# Minibinder edits against the hydrogenase maturation factor HypA

The target is the hydrogenase maturation factor HypA from Thermoanaerobaculaceae.

Target sequence: MHETSIALEILKTSETVLAQHGGSRILRVKVAVGELSAVEPELLRYAWEAVTVGGPAEGSRLEVDFLPARQFCPTCGPVARAPGAWVPLCLSCGAPLLVEGGNELDLVQVEFEVDGEKP

Starting binder sequence: QDLADQRRRFIEAALEQYIDIFENILRRYKREEEFVQEEFERMVYTMLRNGRISPDEYRRRIRIHDDLMDKFEERFEANLEALRALLARVRAAQ

Predicted complex (target, then binder):
Amino acid sequence: MHETSIALEILKTSETVLAQHGGSRILRVKVAVGELSAVEPELLRYAWEAVTVGGPAEGSRLEVDFLPARQFCPTCGPVARAPGAWVPLCLSCGAPLLVEGGNELDLVQVEFEVDGEKP
Amino acid sequence: QDLADQRRRFIEAALEQYIDIFENILRRYKREEEFVQEEFERMVYTMLRNGRISPDEYRRRIRIHDDLMDKFEERFEANLEALRALLARVRAAQ
């Protein structure tokens, strides 16, 4: 799925939440993006700025929680790893490490303003 | 000997799993690359036409977006190259 299409889906959902709660303006949207999602957080932020022009989310901030994929050994359990570091074998027992997660693409939170109060 | 062969097969399987992951990511991204860029350009062009950004800002955003797409591909391509080289070395050691 494309960053622009993803941003449009996030916006659609956020506007639905806004409408359901009687909100006037979206201030901030938080999403979770997995390391293996094929979605680049910086590209998604750029797309967000573009797709929100002219609507209730214009000027809002898109916050992206980047979620690393996890590795675990079938025998030894979860293995700590830094994002971008790919060690294919368990250092303790030599078994191949399995990959879990990293495909997240979730709308976590919508922060909005109600009734359109002006400063 | 039997243990060495078994260990080698485990290493090959693990490397193949990681290679599959990165190949699938790159394949999806490359398949859609032109569409993603065109869609972004269209939206930013709308901002230009509506007077929300200058022509210089329009060109800058297009360039940055294109650069970010290239960097994304380069990152996964580098990982894939390293994994393929390691797999080849593991196979040649037999």

All structures and changes in binding described here are computed predictions, not laboratory measurements.

1. Change: I25V/F35E/F76Q. Predicted effect on the binder's hold on the target: looser. On the binder's first helix, the smaller Val25 still lies against target Leu36 and Ala38, but Glu35 only grazes target His2, where Phe35 had packed. On the second helix, Gln76 loses a marginal contact with target Glu35. Removing the ring beside the histidine is a plausible cost, though the edits cannot be separated.

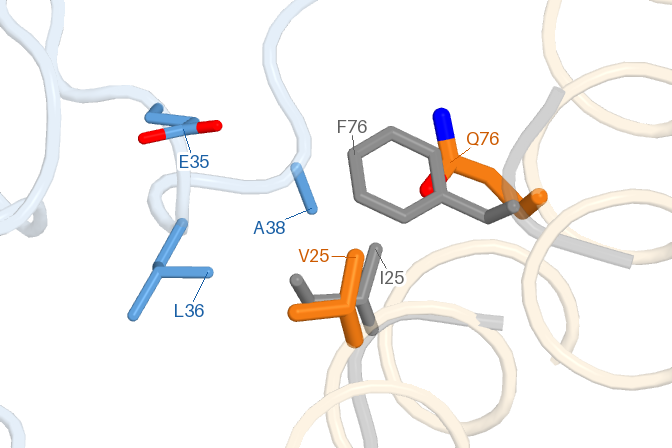
I25V and F76Q near target Glu35, Leu36 and Ala38, with old side chains gray, new ones orange and target residues blue. These views use one predicted model apiece and draw its polar contacts as dashes; some don't hold up in repeat predictions, and the text doesn't count them.

2. The Y18K/E39K/R61D variant's predicted engagement with the target fades sharply, and no reliable binding geometry emerges. In the incumbent, binder Tyr18 packs against target Trp86, Pro88 and Val99 while hydrogen-bonding to Gln71 and the Leu97 backbone, a combination lysine is ill suited to reproduce. Binder Arg61 pairs with target Glu49, which aspartate would probably repel, whereas binder Glu39 merely brushes target Thr4.

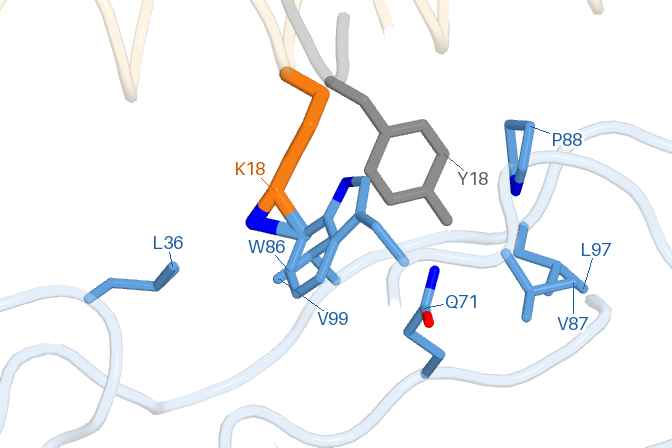
Y18K with target Gln71, Trp86, Pro88, Leu97 and Val99.

3. Following F40L/R52L/F72L, the complex is predicted to be far less stable, and the binder cannot be placed with confidence. Its Phe40 had rested on target Tyr46, and its Phe72 on target Ala38 and Glu40. Arg52, in the loop between the binder's helices, had met target Val53 and formed a salt bridge with Glu58. Leucine preserves hydrophobicity but supplies neither a flat ring nor a charge, and any of these losses could matter.

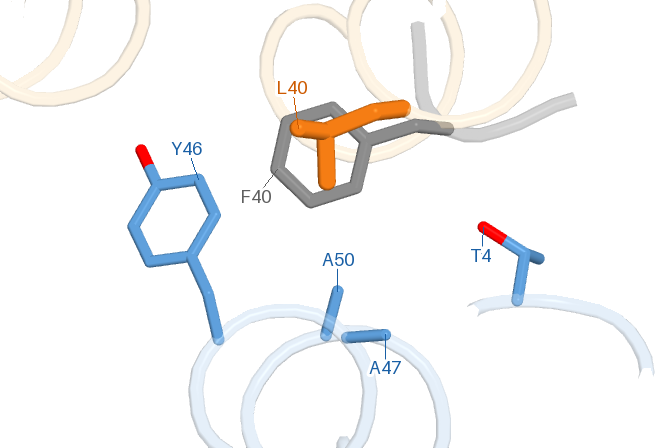
F40L with target Thr4, Tyr46, Ala47 and Ala50.

4. Checked in silico, E39D/M69D/F72Y looks about even with the incumbent. Binder Asp39 and Asp69 lose the contacts with target Thr4 and Leu43, respectively, and Tyr72 only skims target Val39 and Glu40. New contacts elsewhere may compensate, including binder Phe40 against target Leu43 and a hydrogen bond from binder Arg60 to target Tyr46. The starting design is retained.

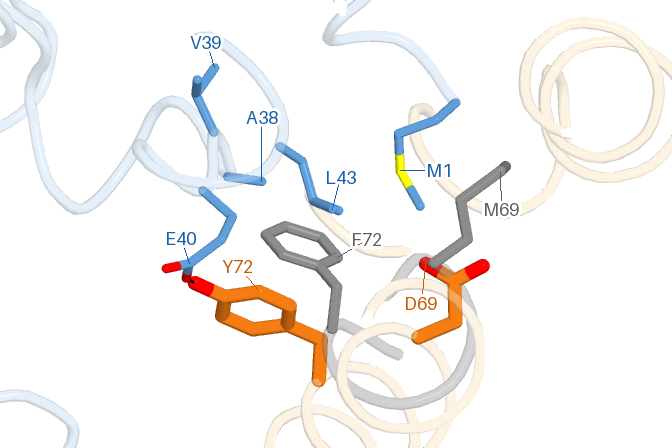
F72Y and M69D near target Ala38, Val39, Glu40 and Leu43.

5. Change: I11K/F22W/E32L. Expected effect on the binder's grip: looser, with no trustworthy model of the complex. Along the first helix, binder Ile11, Phe22 and Glu32 had packed against target Leu89, Trp86 and His2, respectively. A charge facing leucine or a bulkier ring facing tryptophan might fit poorly, but without a dependable structure this is conjecture.

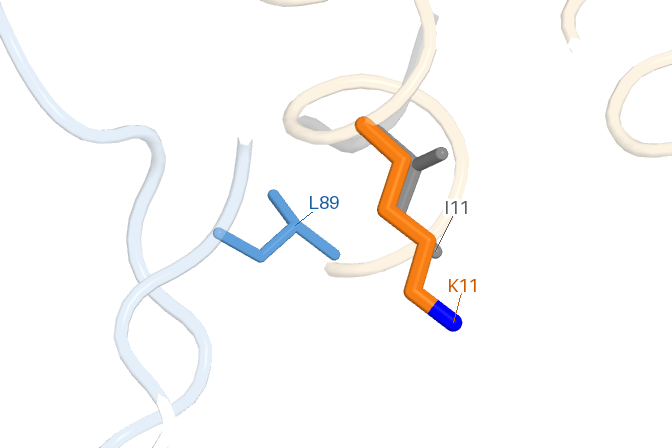
I11K beside target Leu89, with the variant laid onto the earlier design's pose.

6. The V44M variant's engagement with the target is predicted to intensify greatly. Val44, on the binder's first helix, made no lasting contact, whereas Met44 packs against target Tyr46. Methionine is longer and more flexible, and its sulfur interacts favorably with aromatic rings, so it probably spans a gap that valine cannot. Nearby, binder Phe40 gains target Leu43 and binder Met43 gains target Ala47, although a few other contacts lapse. This single edit is carried forward in a new incumbent.

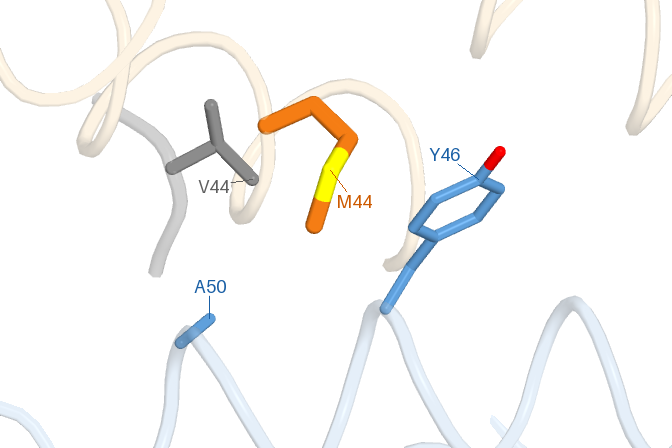
V44M with target Tyr46 and Ala50.

7. Following E39Y/F40G/L68M, the modelled complex is much less stable. Binder Tyr39 gains packing on target Thr4 and Leu8, and Met68 keeps leucine's contacts with target Glu40 and Leu43. Gly40, however, forfeits the phenylalanine's packing on target Leu43 and Tyr46. Glycine leaves a void and tends to destabilize helices, making it the likeliest cause.

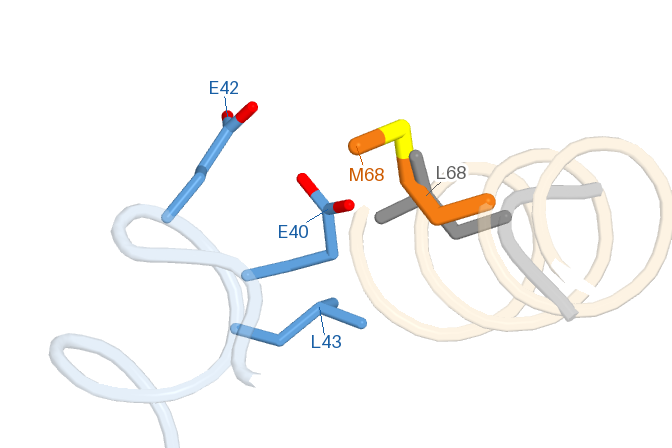
L68M with target Glu40, Glu42 and Leu43.

8. In silico, E33K appears to make little difference. Neither glutamate nor lysine at this first-helix position keeps in contact with the target, which presumably explains why the charge reversal is tolerated. The edit is not kept.

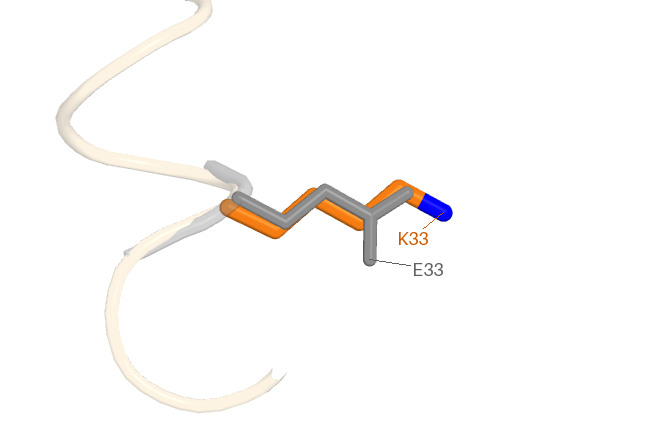
E33K, with no target residue close enough to be drawn.

9. Change: E32D/N50R. Predicted effect on the binder's hold: tighter. Binder Glu32 has no persistent contact in the incumbent, but Asp32 packs against target His2 and hydrogen-bonds to it, perhaps because the shorter side chain positions its carboxylate better. At the end of the first helix, Arg50 lightly touches target Val53, where asparagine had no stable partner. Both edits enter the incumbent, their separate contributions unknown.

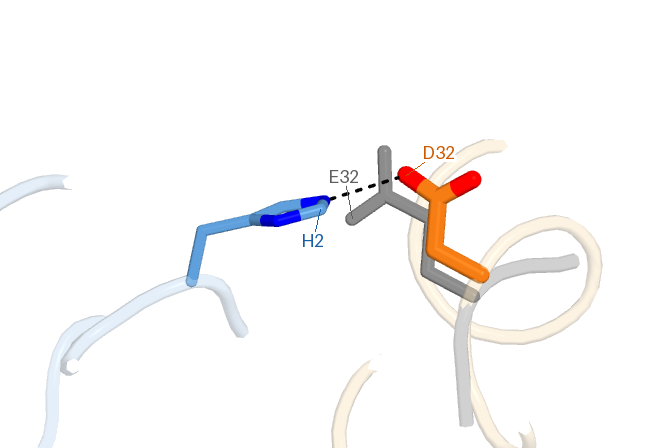
E32D with target His2.

10. The D32L/V36T variant's engagement is expected to weaken greatly. Binder Leu32 cannot hydrogen-bond to target His2 and lies against Met1 instead. Binder Thr36 retains target His2 but loses valine's packing on Met1. The exchange of polar and hydrophobic character at these two positions seems to suit the target's N-terminus poorly.

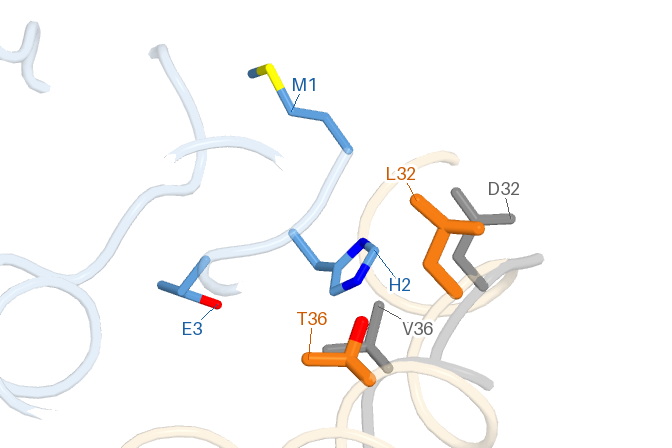
V36T and D32L with target Met1, His2 and Glu3.

11. Following Y18N/R61A, the predicted complex is far less stable. Binder Asn18 hydrogen-bonds to target Trp86 but gives up tyrosine's broad packing and its bonds to target Gln71 and Leu97. Binder Ala61 still touches target Tyr46 but cannot form the salt bridge with Glu49, and the bond from binder Asp32 to target His2 also disappears. One new hydrogen bond apparently cannot offset these losses.

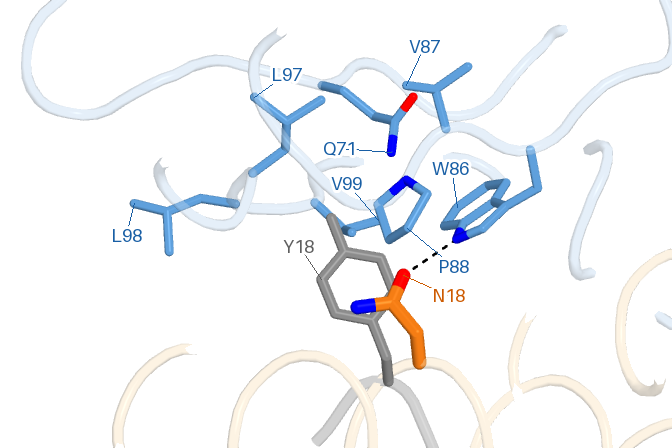
Y18N with target Gln71, Trp86, Pro88, Leu97 and Val99.

12. Assessed in silico, E39L/F40N looks like a step down. Binder Leu39 packs on target Thr4 as glutamate did. Asn40 trades packing on target Leu43 and Tyr46 for hydrogen bonds to Glu3 and Thr4, and binder Met44 also loses target Tyr46. The ring at position 40 may therefore support its neighbor's contact as well as its own.

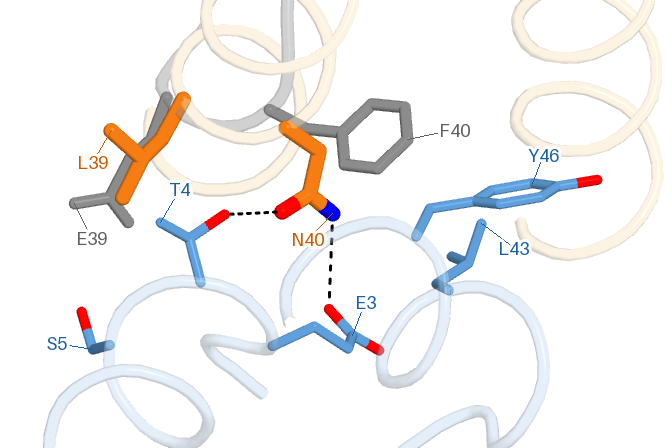
F40N and E39L with target Glu3, Thr4, Leu43 and Tyr46.

13. Change: Y18I/V36A/I64N. Modelled effect on the binder's hold: looser. Of tyrosine's partners, binder Ile18 retains only target Pro88, suggesting that hydrophobicity alone is insufficient there. Ala36 scarcely reaches target Met1 and loses His2. On the binder's second helix, Asn64 replaces packing on target Tyr46 with hydrogen bonds to it and Glu42, again substituting polar contacts for a nonpolar surface.

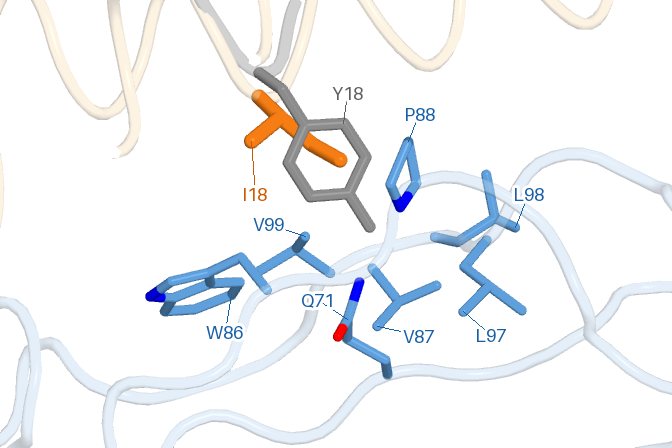
Y18I with target Gln71, Trp86, Pro88, Leu97 and Val99.

14. The V36Y/F72K/N79L variant's predicted engagement remains steady. Binder Lys72 keeps phenylalanine's packing on target Ala38, adding a hydrogen bond to its backbone and a salt bridge with Glu40. Leu79 settles on target Trp86, which asparagine only brushed. However, binder Tyr36 contacts target His2 without Met1, and binder Asp32 loses that histidine altogether. Gains and losses may cancel, and the incumbent stands.

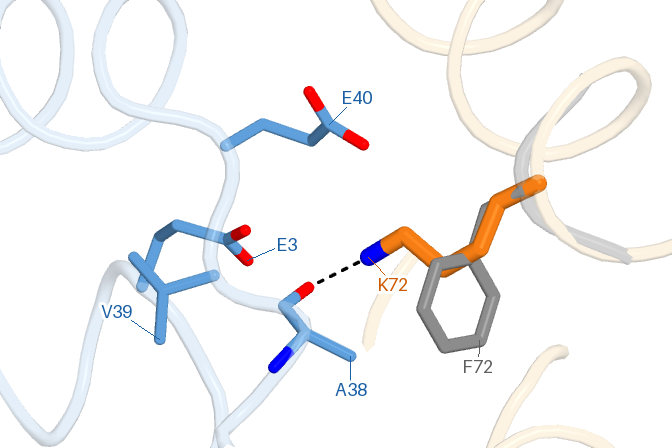
F72K with target Ala38, Val39 and Glu40.

15. Following L15K/R52E/L68A, the computed complex is much less stable. Binder Lys15 loses most of leucine's contact with target Pro88, and Ala68 is too short to pack well on target Glu40 and Leu43. Binder Glu52 all but leaves target Val53 and replaces the salt bridge to Glu58 with a potentially repulsive charge. Each edit could contribute.

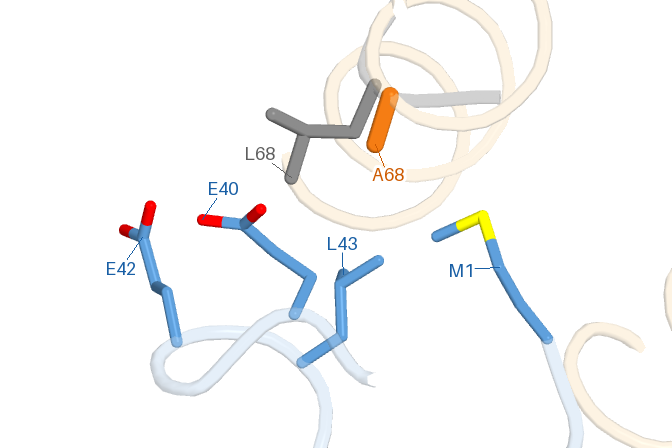
L68A with target Met1, Glu40, Glu42 and Leu43.

16. Examined in silico, Y29F/M43A/H65M looks like an improvement. Binder Phe29 packs on target Met1, which tyrosine only grazed, and Met65 offers target Leu43 a more hydrophobic partner than histidine. Ala43 surrenders most of methionine's packing on target Thr4, Ala47, Ala50 and Val51, while binder Glu39 gains a hydrogen bond to target Ser5. The smaller residue might let the helix settle differently, but the contacts do not establish whether it helps. All three edits are carried forward.

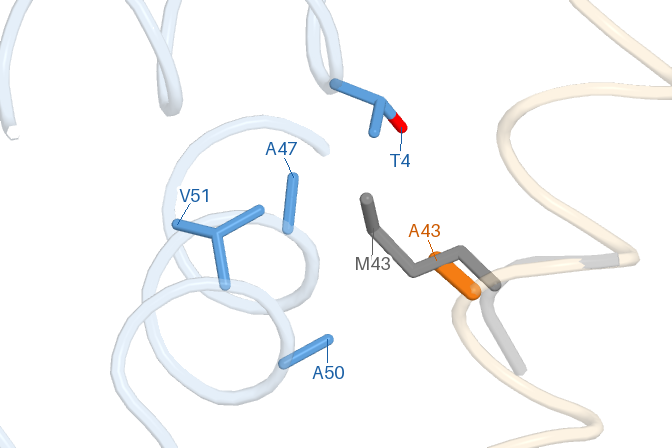
M43A with target Thr4, Ala47, Ala50 and Val51.

17. Change: E33K/E39D. Predicted effect on the binder's hold: neither tighter nor looser. Binder position 33 again has no steady partner. Asp39 keeps the packing on target Thr4 but loses the hydrogen bond to Ser5, which suggests that this bond contributes little. Neither edit is kept.

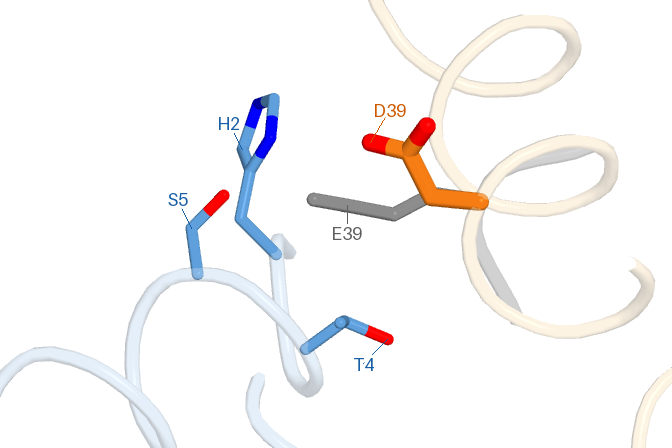
E39D with target His2, Thr4 and Ser5.

The best design overall is that of round 16, carrying Y29F/E32D/M43A/V44M/N50R/H65M. Its interface is modelled with confidence, and it is predicted to bind far better than the starting design.

Final binder sequence: QDLADQRRRFIEAALEQYIDIFENILRRFKRDEEFVQEEFERAMYTMLRRGRISPDEYRRRIRIMDDLMDKFEERFEANLEALRALLARVRAAQ

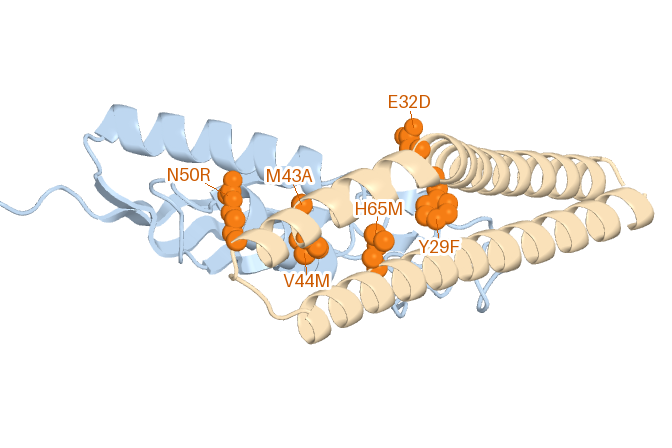
The final complex, with the target pale blue, the binder pale orange and side chains that differ from the start as orange spheres.

The predictions favor hydrophobic coverage of the target helix bearing Leu43 and Tyr46. The clearest evidence is for methionine at binder position 44, the only gain traced to a single edit, accompanied by an aromatic ring at 40 and aliphatic side chains at 64, 65 and 68. At the target's Trp86 and Pro88 patch, they favor binder Tyr18, which combines a ring with hydrogen bonding, flanked by nonpolar Ile11, Leu15 and Phe22. The target's N-terminus appears to suit a short acid at binder position 32 for His2, with Phe29 and Val36 against Met1, while binder Arg52 and Arg61 complement target Glu58 and Glu49.

Every variant replacing binder Tyr18, Phe40 or either of these arginines fares worse, although always alongside other edits. The predictions thus argue against removing those rings, placing acids opposite the target's glutamates, or trading broad packing for a few polar bonds. Binder position 33 tolerates charge reversal, and position 43 does not appear to need a large side chain.